Researcher: The target is an ArsR/SmtB-family transcription factor from an unclassified Microbacterium, and the binder is an antibody Fv, with each chain numbered sequentially from its first residue.
Target sequence: MTTGMAEVFRALAHEDRLAMLEHLRGARRGQAGVLELAEASDISRFAASHHLGVLRTAGLIVMSKQSHRHLHRVDGTALRAIEDWAYRFDPQENAAHTA
Starting design, heavy and light chains: VH: EVQLVQSGAEVKKPGASVKVSCKASGYTFTRHSMYWVRQAPGQGLEWIGEIDSAYGKTNFNEKFKSRATLTVDTSTSTAYLELSSLRSEDTAVYYCARIGKDSYWGQGTLVTVSS VL: DIQMTQSPSSLSASVGDRVTITCKASQNVDTIFAWFQQKPGKAPKGLIRSATKLYSGVPSRFSGSGSGTDFTLTISSLQPEDFATYYCQQSYSLPATFGQGTKVEIK

Computed backbone of the complex, before any changes:
């Protein structure tokens, strides 16, 4: 979706949000809470909570409750859409299709 | 180099208020929270609260919530703790701290509450 | 509030000794846990964050382990400058709380 794509790109256009996604990729069980993510980006928990909201609204992460805390995990669906879109502009991919 | 420089020692009477300042330098002030911790003479460390330097949002130890005010001035990169209705048991060294991937503490501010 | 209980409350050791201090949280704090060192008349100094990660400039003789409720600080070869009081801290749940401290004295 074109509208959803632009929102996803806007959500990715921030170094702290990129760092959080990278941390989640390497986290045990692929998930982490806000305090661990704040540390990963070297920012306050308040700033981290804001960034997680932006990522969640864009569909880049999902949140689940475990006991008394919220754990966040990457949602690969939005990332796959970006990957598919980006591949359409790859000269190697275009060359392979014409060959 | 990161530095947290606190205001000087204070002597107060019971019932008064005190305002301790903490001037930060050497890092982007608005990326981190400022923590406030106190230590009574001969005692351990007690967390008072924290304030987000960008937006002024706070978390408090409930023990202090009715008497403590945390503020920031981003134009001077300074955090403030104000504690009102002082009692003798509030006599302590008050520290500001920025804790993240690195740990930085102010030098401490002795507040003495006595008649 | 989550209570942090350190063991021992104090200890005496010789230069070169391996020193172990433990901290038990009354509830799970995951790894949102730190160790601090404080010398008399000085502000605390961070030693370890996230239970196991050394702060910058902290000598490699310090190490931390544990998660959940049981944590350990180890000094592999005690040096004269290591006599101090050591505090554990959790910031997983508000209010952030500290242990009561462990005073390390040189014999």
């Amino acid at each position: 979706m074109t509208t959803g794509m632009a929102e996803v790109f806007r959500a990715l256009a921030h170094e702290d949000r990129l760092a959080m996604l990278e941390h989640l990729r390497g986290a045990r069980r692929g998930q982490a809470g806000v305090l661990e993510l704040a540390e990963a980006s070297d920012i306050s928990r308040f700033a981290a909570s804001h960034h997680l909201g932006v990522l969640r609204t864009a569909g880049l992460i999902v949140m689940s409750k475990q006991s008394h805390r919220h754990l966040h995990r990457v949602d690969g669906t939005a990332l796959r859409a970006i990957e598919d879109w980006a591949y359409r502009f790859d000269p190697q991919e275009n060359a392979a299709h014409t060959a | 180099e990161v530095q947290l420089v606190q205001s000087g020692a204070e002597v107060k009477k019971p019932g008064a208020s005190v305002k301790v300042s903490c001037k930060a330098s050497g890092y982007t002030f608005t990326r981190h929270s400022m923590y406030w911790v106190r230590q009574a003479p001969g005692q351990g460390l007690e967390w008072i609260g924290e304030i987000d330097s960008a937006y002024g949002k706070t978390n408090f130890n409930e023990k202090f919530k009715s008497r403590a005010t945390l503020t920031v001035d981003t134009s001077t990169s300074t955090a403030y703790l104000e504690l009102s209705s002082l009692r003798s048991e509030d006599t302590a060294v008050y520290y500001c701290a920025r804790i993240g991937k690195d740990s930085y503490w102010g030098q401490g501010t002795l507040v003495t509450v006595s008649s | 509030d989550i209570q942090m209980t350190q063991s021992p409350s104090s200890l005496s050791a010789s230069v070169g000794d391996r020193v172990t201090i433990t901290c038990k949280a009354s509830q799970n704090v995951d790894t949102i846990f730190a160790w601090f060192q404080q010398k008399p008349g000085k502000a605390p100094k961070g030693l370890i964050r996230s239970a196991t990660k050394l702060y910058s400039g902290v000598p490699s003789r310090f190490s931390g382990s544990g998660s959940g409720t049981d944590f350990t600080l180890t000094i592999s070869s005690l040096q004269p400058e290591d006599f101090a009081t050591y505090y554990c801290q959790q910031s997983y749940s508000l209010p952030a709380t500290f242990g009561q401290g462990t005073k390390v004295e040189i014999k």
How does this first template sit?

Modeller: All of this is computation: the structures are modelled, and each binding effect is a model's estimate of the interface, not a laboratory measurement. In the modelled pose, the heavy chain covers target D42 to F46. Heavy R31 forms a salt bridge with target D16, heavy E50 forms one with target R45, and heavy K101 lies over target E39, A40 and D42. The light chain takes the neighbouring side: light I32 rests on target L35, light R49 pairs with target E39, light D30 pairs with target R69, and light Y92 reaches target H68 and R69.

Researcher: The first candidate carries S to F at position 33 in heavy CDR1 and D to Q at position 30 in light CDR1. What happens?

Modeller: Heavy S33 only grazes target S44 and F46, while light D30 holds its salt bridge to target R69. The candidate is predicted to bind far worse, so the template stays. The model cannot place the new side chains reliably. Glutamine has no charge to offer R69, which may contribute, but the two mutations are not separated.

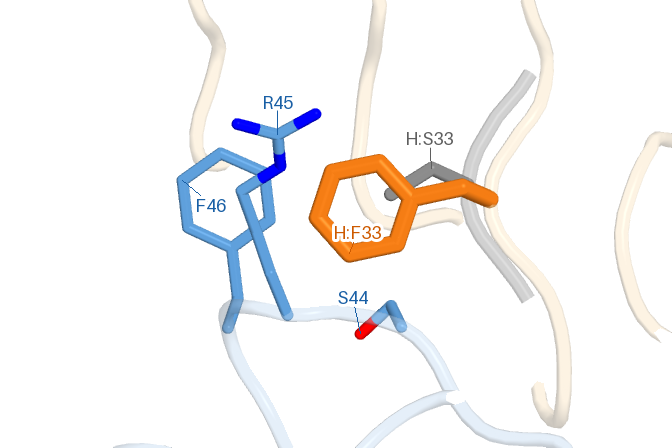
Heavy S33F laid onto the template's pose, with the old side chain in gray, the new one in orange and target S44, R45 and F46 in blue. Dashes in these pictures mark polar contacts in a single prediction; the discussion ignores those that don't recur across predictions.

Researcher: Next, still in heavy CDR1: R to F at position 31 and H to P at position 32?

Modeller: Heavy R31 pairs with target D16 and also hydrogen-bonds to the backbone of target S41 and, through its own backbone, to S44. Heavy H32 sits against target D42 and bonds to its backbone. Together the mutations are predicted to be severely damaging, and the template is unchanged. No dependable arrangement emerges. Phenylalanine cannot replace arginine's positive charge beside D16, a likely part of the loss.

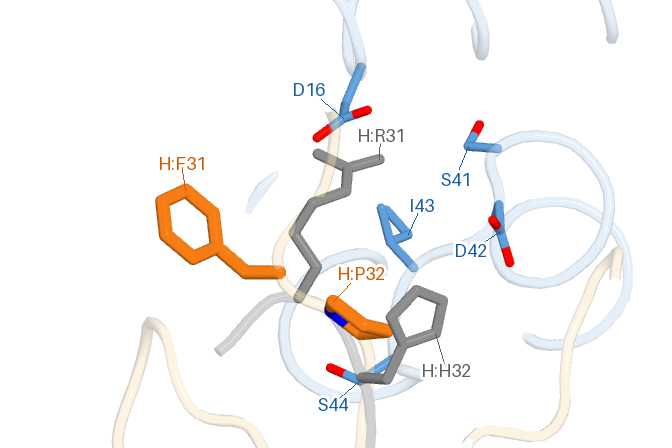
Heavy R31F and H32P near target D16, S41, D42, I43 and S44.

Researcher: And D to Q at position 52 in heavy CDR2, with R to N at 98 and K to E at 101 in heavy CDR3?

Modeller: Heavy D52 hydrogen-bonds to target S44 and lies against F46. Heavy R98 just brushes target D42, and heavy K101 covers E39, A40 and D42. This candidate is expected to be a much weaker binder and is dropped. Its interface is too uncertain to read. One plausible factor is glutamate at heavy 101, which brings negative charge towards acidic E39 and D42.

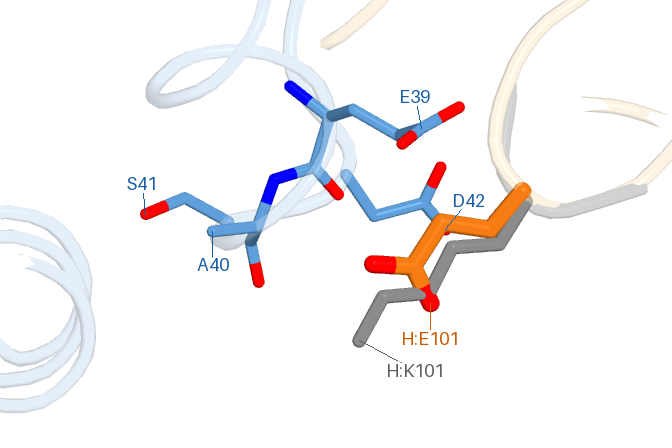
Heavy K101E laid onto the template's pose, with target E39, A40, S41 and D42.

Researcher: What about R to Q at 31 and Y to V at 35, both in heavy CDR1, plus I to V at position 32 in light CDR1?

Modeller: Heavy R31 is the partner of target D16, heavy Y35 makes slight contact with target R45, and light I32 rests on target L35. The combination is predicted to destabilize the complex strongly, so the template holds. The new contacts can't be trusted. Glutamine is polar but uncharged, so the salt bridge to D16 cannot form; how much the other mutations matter is unknown.

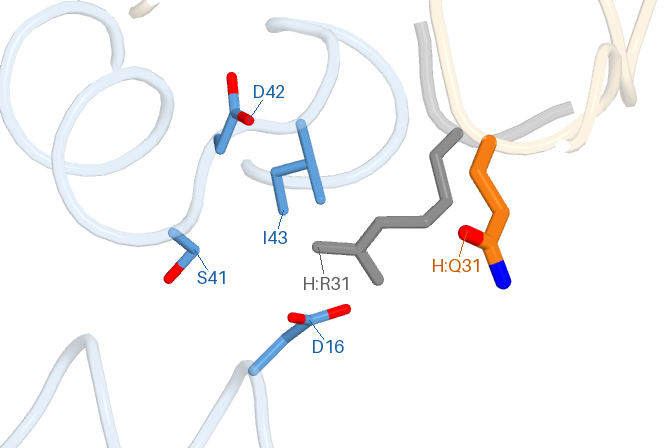
Heavy R31Q laid onto the template's pose, with target D16, S41, D42 and I43.

Researcher: Now Y to K at position 55 in heavy CDR2 and S to L at position 91 in light CDR3?

Modeller: Heavy Y55 has no steady target contact, and light S91 only skims target L35 and R45. This candidate is predicted to bind better and becomes the template. The contacts at both mutated positions look the same as before. Elsewhere, heavy S33 now rests on target F46 and light I32 on R69, while heavy K101 loses its backbone bond to D42 and light Y92 its bond to H68. That mixture doesn't clearly explain the gain.

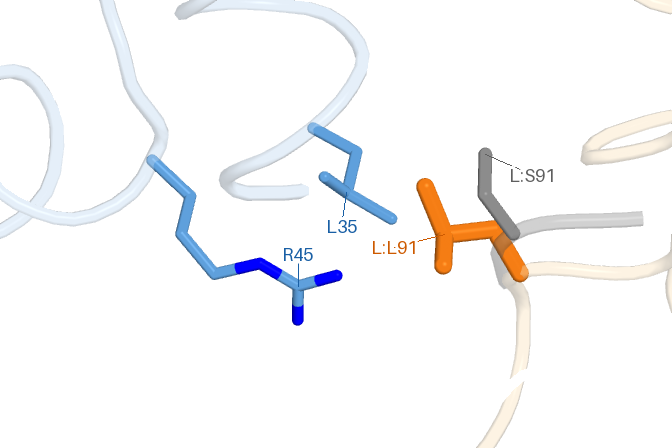
Light S91L beside target L35 and R45.

Researcher: On that template, G to P at position 100 in heavy CDR3 and Y to S at position 92 in light CDR3?

Modeller: Heavy G100 lightly touches target E39, and light Y92 lies against target R69. The pair is predicted to be damaging, and the template stays. Heavy P100 touches E39 no more than glycine did. Light S92 bonds to target H68 but gives up R69, and light R49 no longer lies along E39. Serine may simply be too small to replace tyrosine's contact with R69.

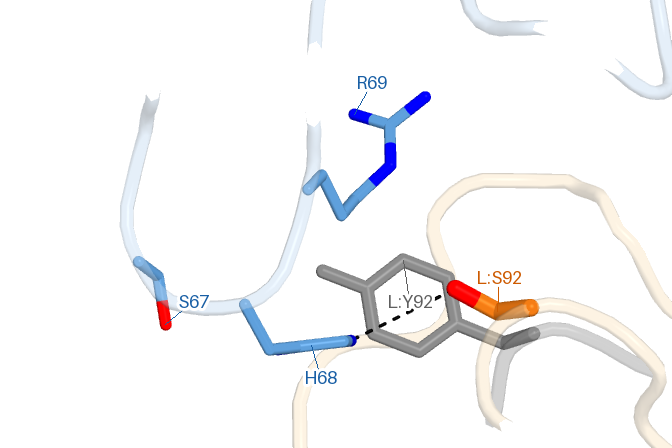
Light Y92S near target S67, H68 and R69.

Researcher: Then E to D at 50 and D to Y at 52 in heavy CDR2, with R to Y at light framework position 49?

Modeller: Heavy E50 makes a salt bridge with target R45 and touches F46, heavy D52 also lies against F46, and light R49 pairs with target E39. The candidate is expected to show greatly reduced affinity and goes no further. The model offers no reliable interface. Tyrosine at light 49 removes the positive charge facing E39, which could hurt, though the heavy-chain mutations may hurt as well.

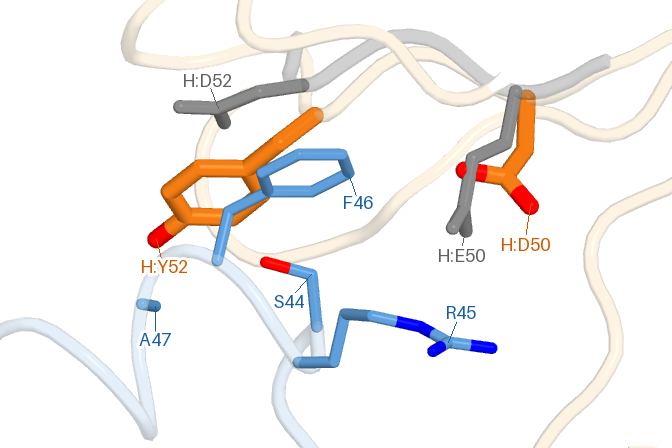
Heavy E50D and D52Y laid onto the template's pose, with target S44, R45, F46 and A47.

Researcher: Does tyrosine suit heavy position 31? This one has R to Y there and I to Q at light 32, both in CDR1 loops.

Modeller: Heavy R31 still pairs with target D16 and bonds along S41, D42 and S44; light I32 rests on target E36 and R69. The prediction is a far weaker binder, and the template remains. The new side chains have no trustworthy placement. Tyrosine, like phenylalanine and glutamine before it, lacks the charge that D16 appears to favor.

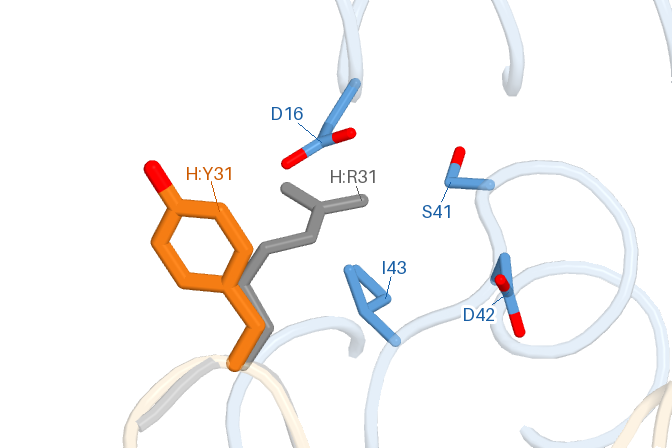
Heavy R31Y laid onto the template's pose, with target D16, S41, D42 and I43.

Researcher: K to E at heavy 101 again, in CDR3, now with S to N at light 50 in CDR2 and L to M at light 91 in CDR3?

Modeller: Heavy K101 lies on target D42, light S50 hydrogen-bonds to target E39, and light L91 skims L35 and R45. The set is predicted to bind far worse, so nothing carries forward. Again the pose is unreliable. An acid at heavy 101 near D42 invites repulsion, consistent with the earlier candidate, but the light-chain mutations could share the blame.

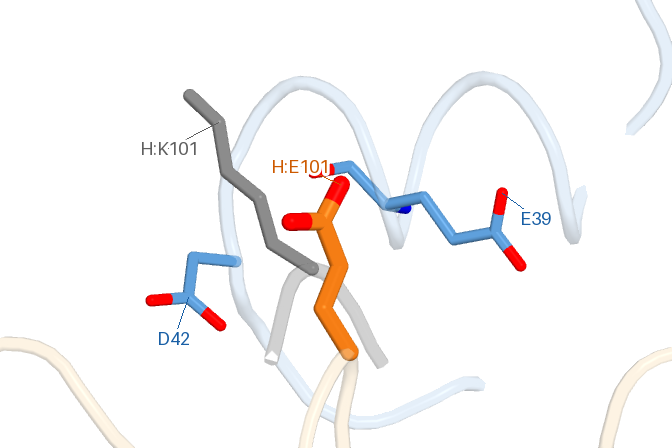
Heavy K101E near target E39 and D42.

Researcher: How about S to R at 33 in heavy CDR1, G to P at 100 in heavy CDR3 and Y to F at 92 in light CDR3?

Modeller: Heavy S33 rests on target F46, heavy G100 grazes E39, and light Y92 lies against R69. Together these are predicted to be highly damaging, and the template stands. No contact can be assigned with confidence. Arginine at heavy 33 is much bulkier than serine, which may be hard to fit, but this candidate cannot say which mutation costs most.

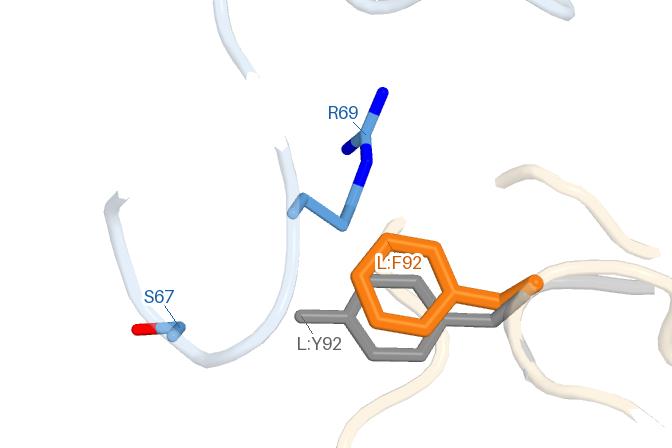
Light Y92F laid onto the template's pose, with target S67 and R69.

Researcher: Next come K to N at heavy 101 in CDR3, I to G at light 32 in CDR1 and Y to D at light 92 in CDR3.

Modeller: Heavy K101 sits on target D42, light I32 on E36 and R69, and light Y92 on R69. The candidate is predicted to bind better and is the new template. Heavy N101 now bonds to D42 and to the backbone of E39. Light G32 does little more than touch L35, but light D92 forms a salt bridge with R69 and bonds to H68. That acid-to-arginine pairing is a likely contributor, though the mutations arrive together.

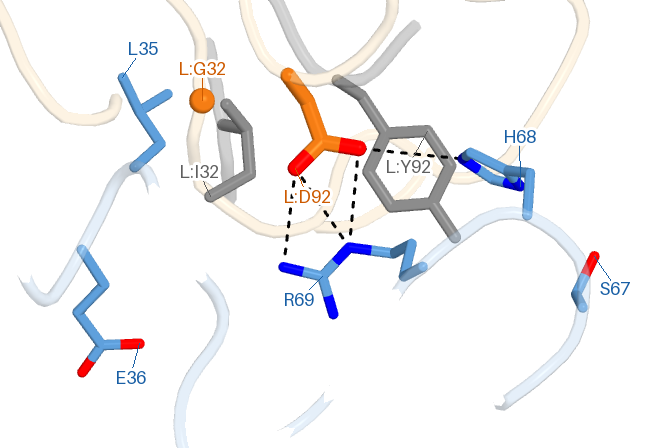
Light I32G and Y92D near target L35, E36, S67, H68 and R69.

Researcher: From there, S to G at heavy 33, N to T at light 28 and G to F at light 32, all in CDR1 loops?

Modeller: Heavy S33 rests on target F46, light N28 bonds to H68 through its backbone, and light G32 scarcely reaches L35. The trio is predicted to destabilize the complex, and the template is kept. Light F32 does gain contact with L35 and E36. However, heavy G33 leaves F46, light T28 loses the bond to H68, and light D30 moves off R69. The added aromatic contact probably doesn't repay those losses.

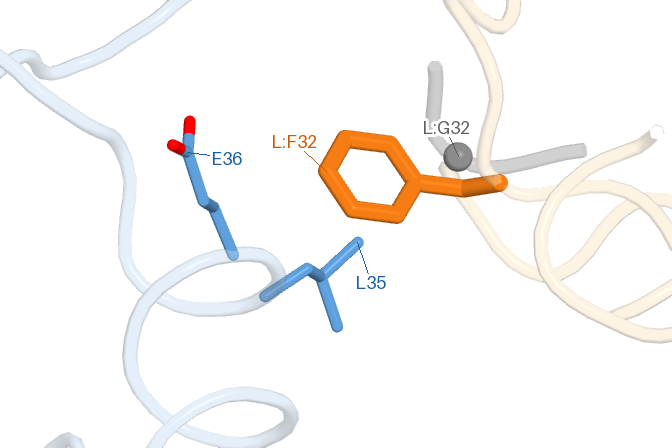
Light G32F near target L35 and E36.

Researcher: And in light CDR3, L to S at 91 with D back to Y at 92?

Modeller: Light L91 makes a backbone hydrogen bond to target R45, and light D92 holds R69 by a salt bridge while bonding to H68. Reversing both is predicted to bind worse, so the template stays. Light S91 keeps the backbone bond. Light Y92 touches L35 and R69 but has no charge to pair with R69, the likeliest visible cost.

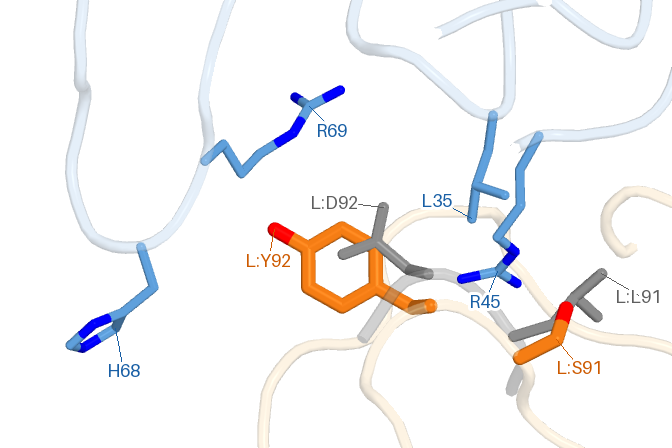
Light L91S and D92Y near target L35, R45, H68 and R69.

Researcher: What if R goes to T at heavy 31 in CDR1, R to Y at light framework 49 and D to S at light 92 in CDR3?

Modeller: Each old residue is in a salt bridge: heavy R31 with target D16, light R49 with E39, and light D92 with R69. The candidate is expected to be a far weaker binder and is set aside. The predicted pose is too unsure to interpret. None of the replacements carries a charge, so all of those pairings become impossible, a reasonable explanation for the size of the drop.

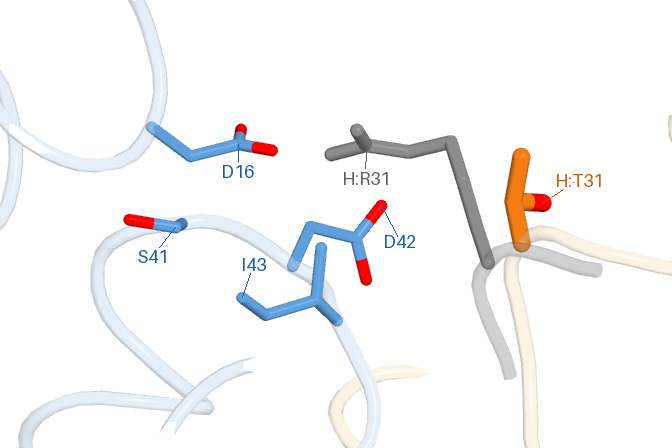
Heavy R31T laid onto the template's pose, with target D16, S41, D42 and I43.

Researcher: Now K to E at 57 and N to K at 59 in heavy CDR2, with F to L at 33 in light CDR1?

Modeller: Heavy K57 and N59 both lie against target F46; light F33 has no steady target contact. This candidate is predicted to bind better and replaces the template. Heavy E57 and K59 still rest on F46. Elsewhere, heavy Y35 bonds to R45, heavy D52 to S44 and light Q27 to H68, while light S93 loses its bond to H68. Those added polar contacts may help, but no single mutation can claim the gain.

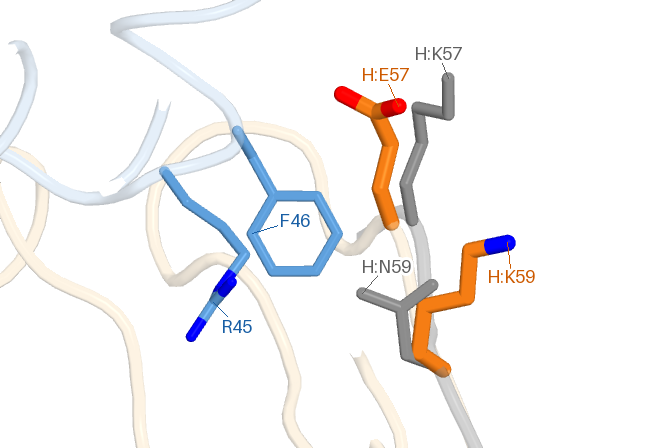
Heavy K57E and N59K near target R45 and F46.

Researcher: So which design finishes best?

Modeller: That last template does, and it is predicted to bind far better than the starting design.
Final design, heavy and light chains: VH: EVQLVQSGAEVKKPGASVKVSCKASGYTFTRHSMYWVRQAPGQGLEWIGEIDSAKGETKFNEKFKSRATLTVDTSTSTAYLELSSLRSEDTAVYYCARIGNDSYWGQGTLVTVSS VL: DIQMTQSPSSLSASVGDRVTITCKASQNVDTGLAWFQQKPGKAPKGLIRSATKLYSGVPSRFSGSGSGTDFTLTISSLQPEDFATYYCQQLDSLPATFGQGTKVEIK

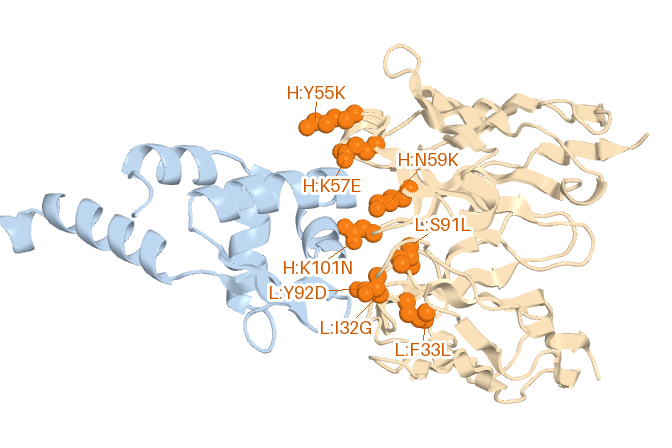
The whole final complex, with the target in pale blue, the binder in pale orange and the side chains that differ from the start as orange spheres.

Researcher: What does this target want from a binder?

Modeller: The predictions favor matching charge to charge around target F46. At heavy 31, keep arginine for target D16; every uncharged substitute tried there sits in a far weaker candidate. Heavy E50 suits R45, and heavy D52 suits S44 and F46. Light 92 favors an acid facing R69, and light R49 fits acidic E39.

Heavy 33 seems to want serine, small but able to touch F46: phenylalanine, arginine and glycine all appear in losing sets. At heavy 101, asparagine works in the best design and lysine is workable, but avoid glutamate near E39 and D42. Heavy 57 and 59 accept charged side chains against F46.

Some lessons stay tentative because mutations came together. Proline at heavy 100 appears only in weaker candidates, leucine at light 91 only looks favorable, and light 32 follows no simple rule: glycine is in the best design, yet phenylalanine makes more contact in a weaker one.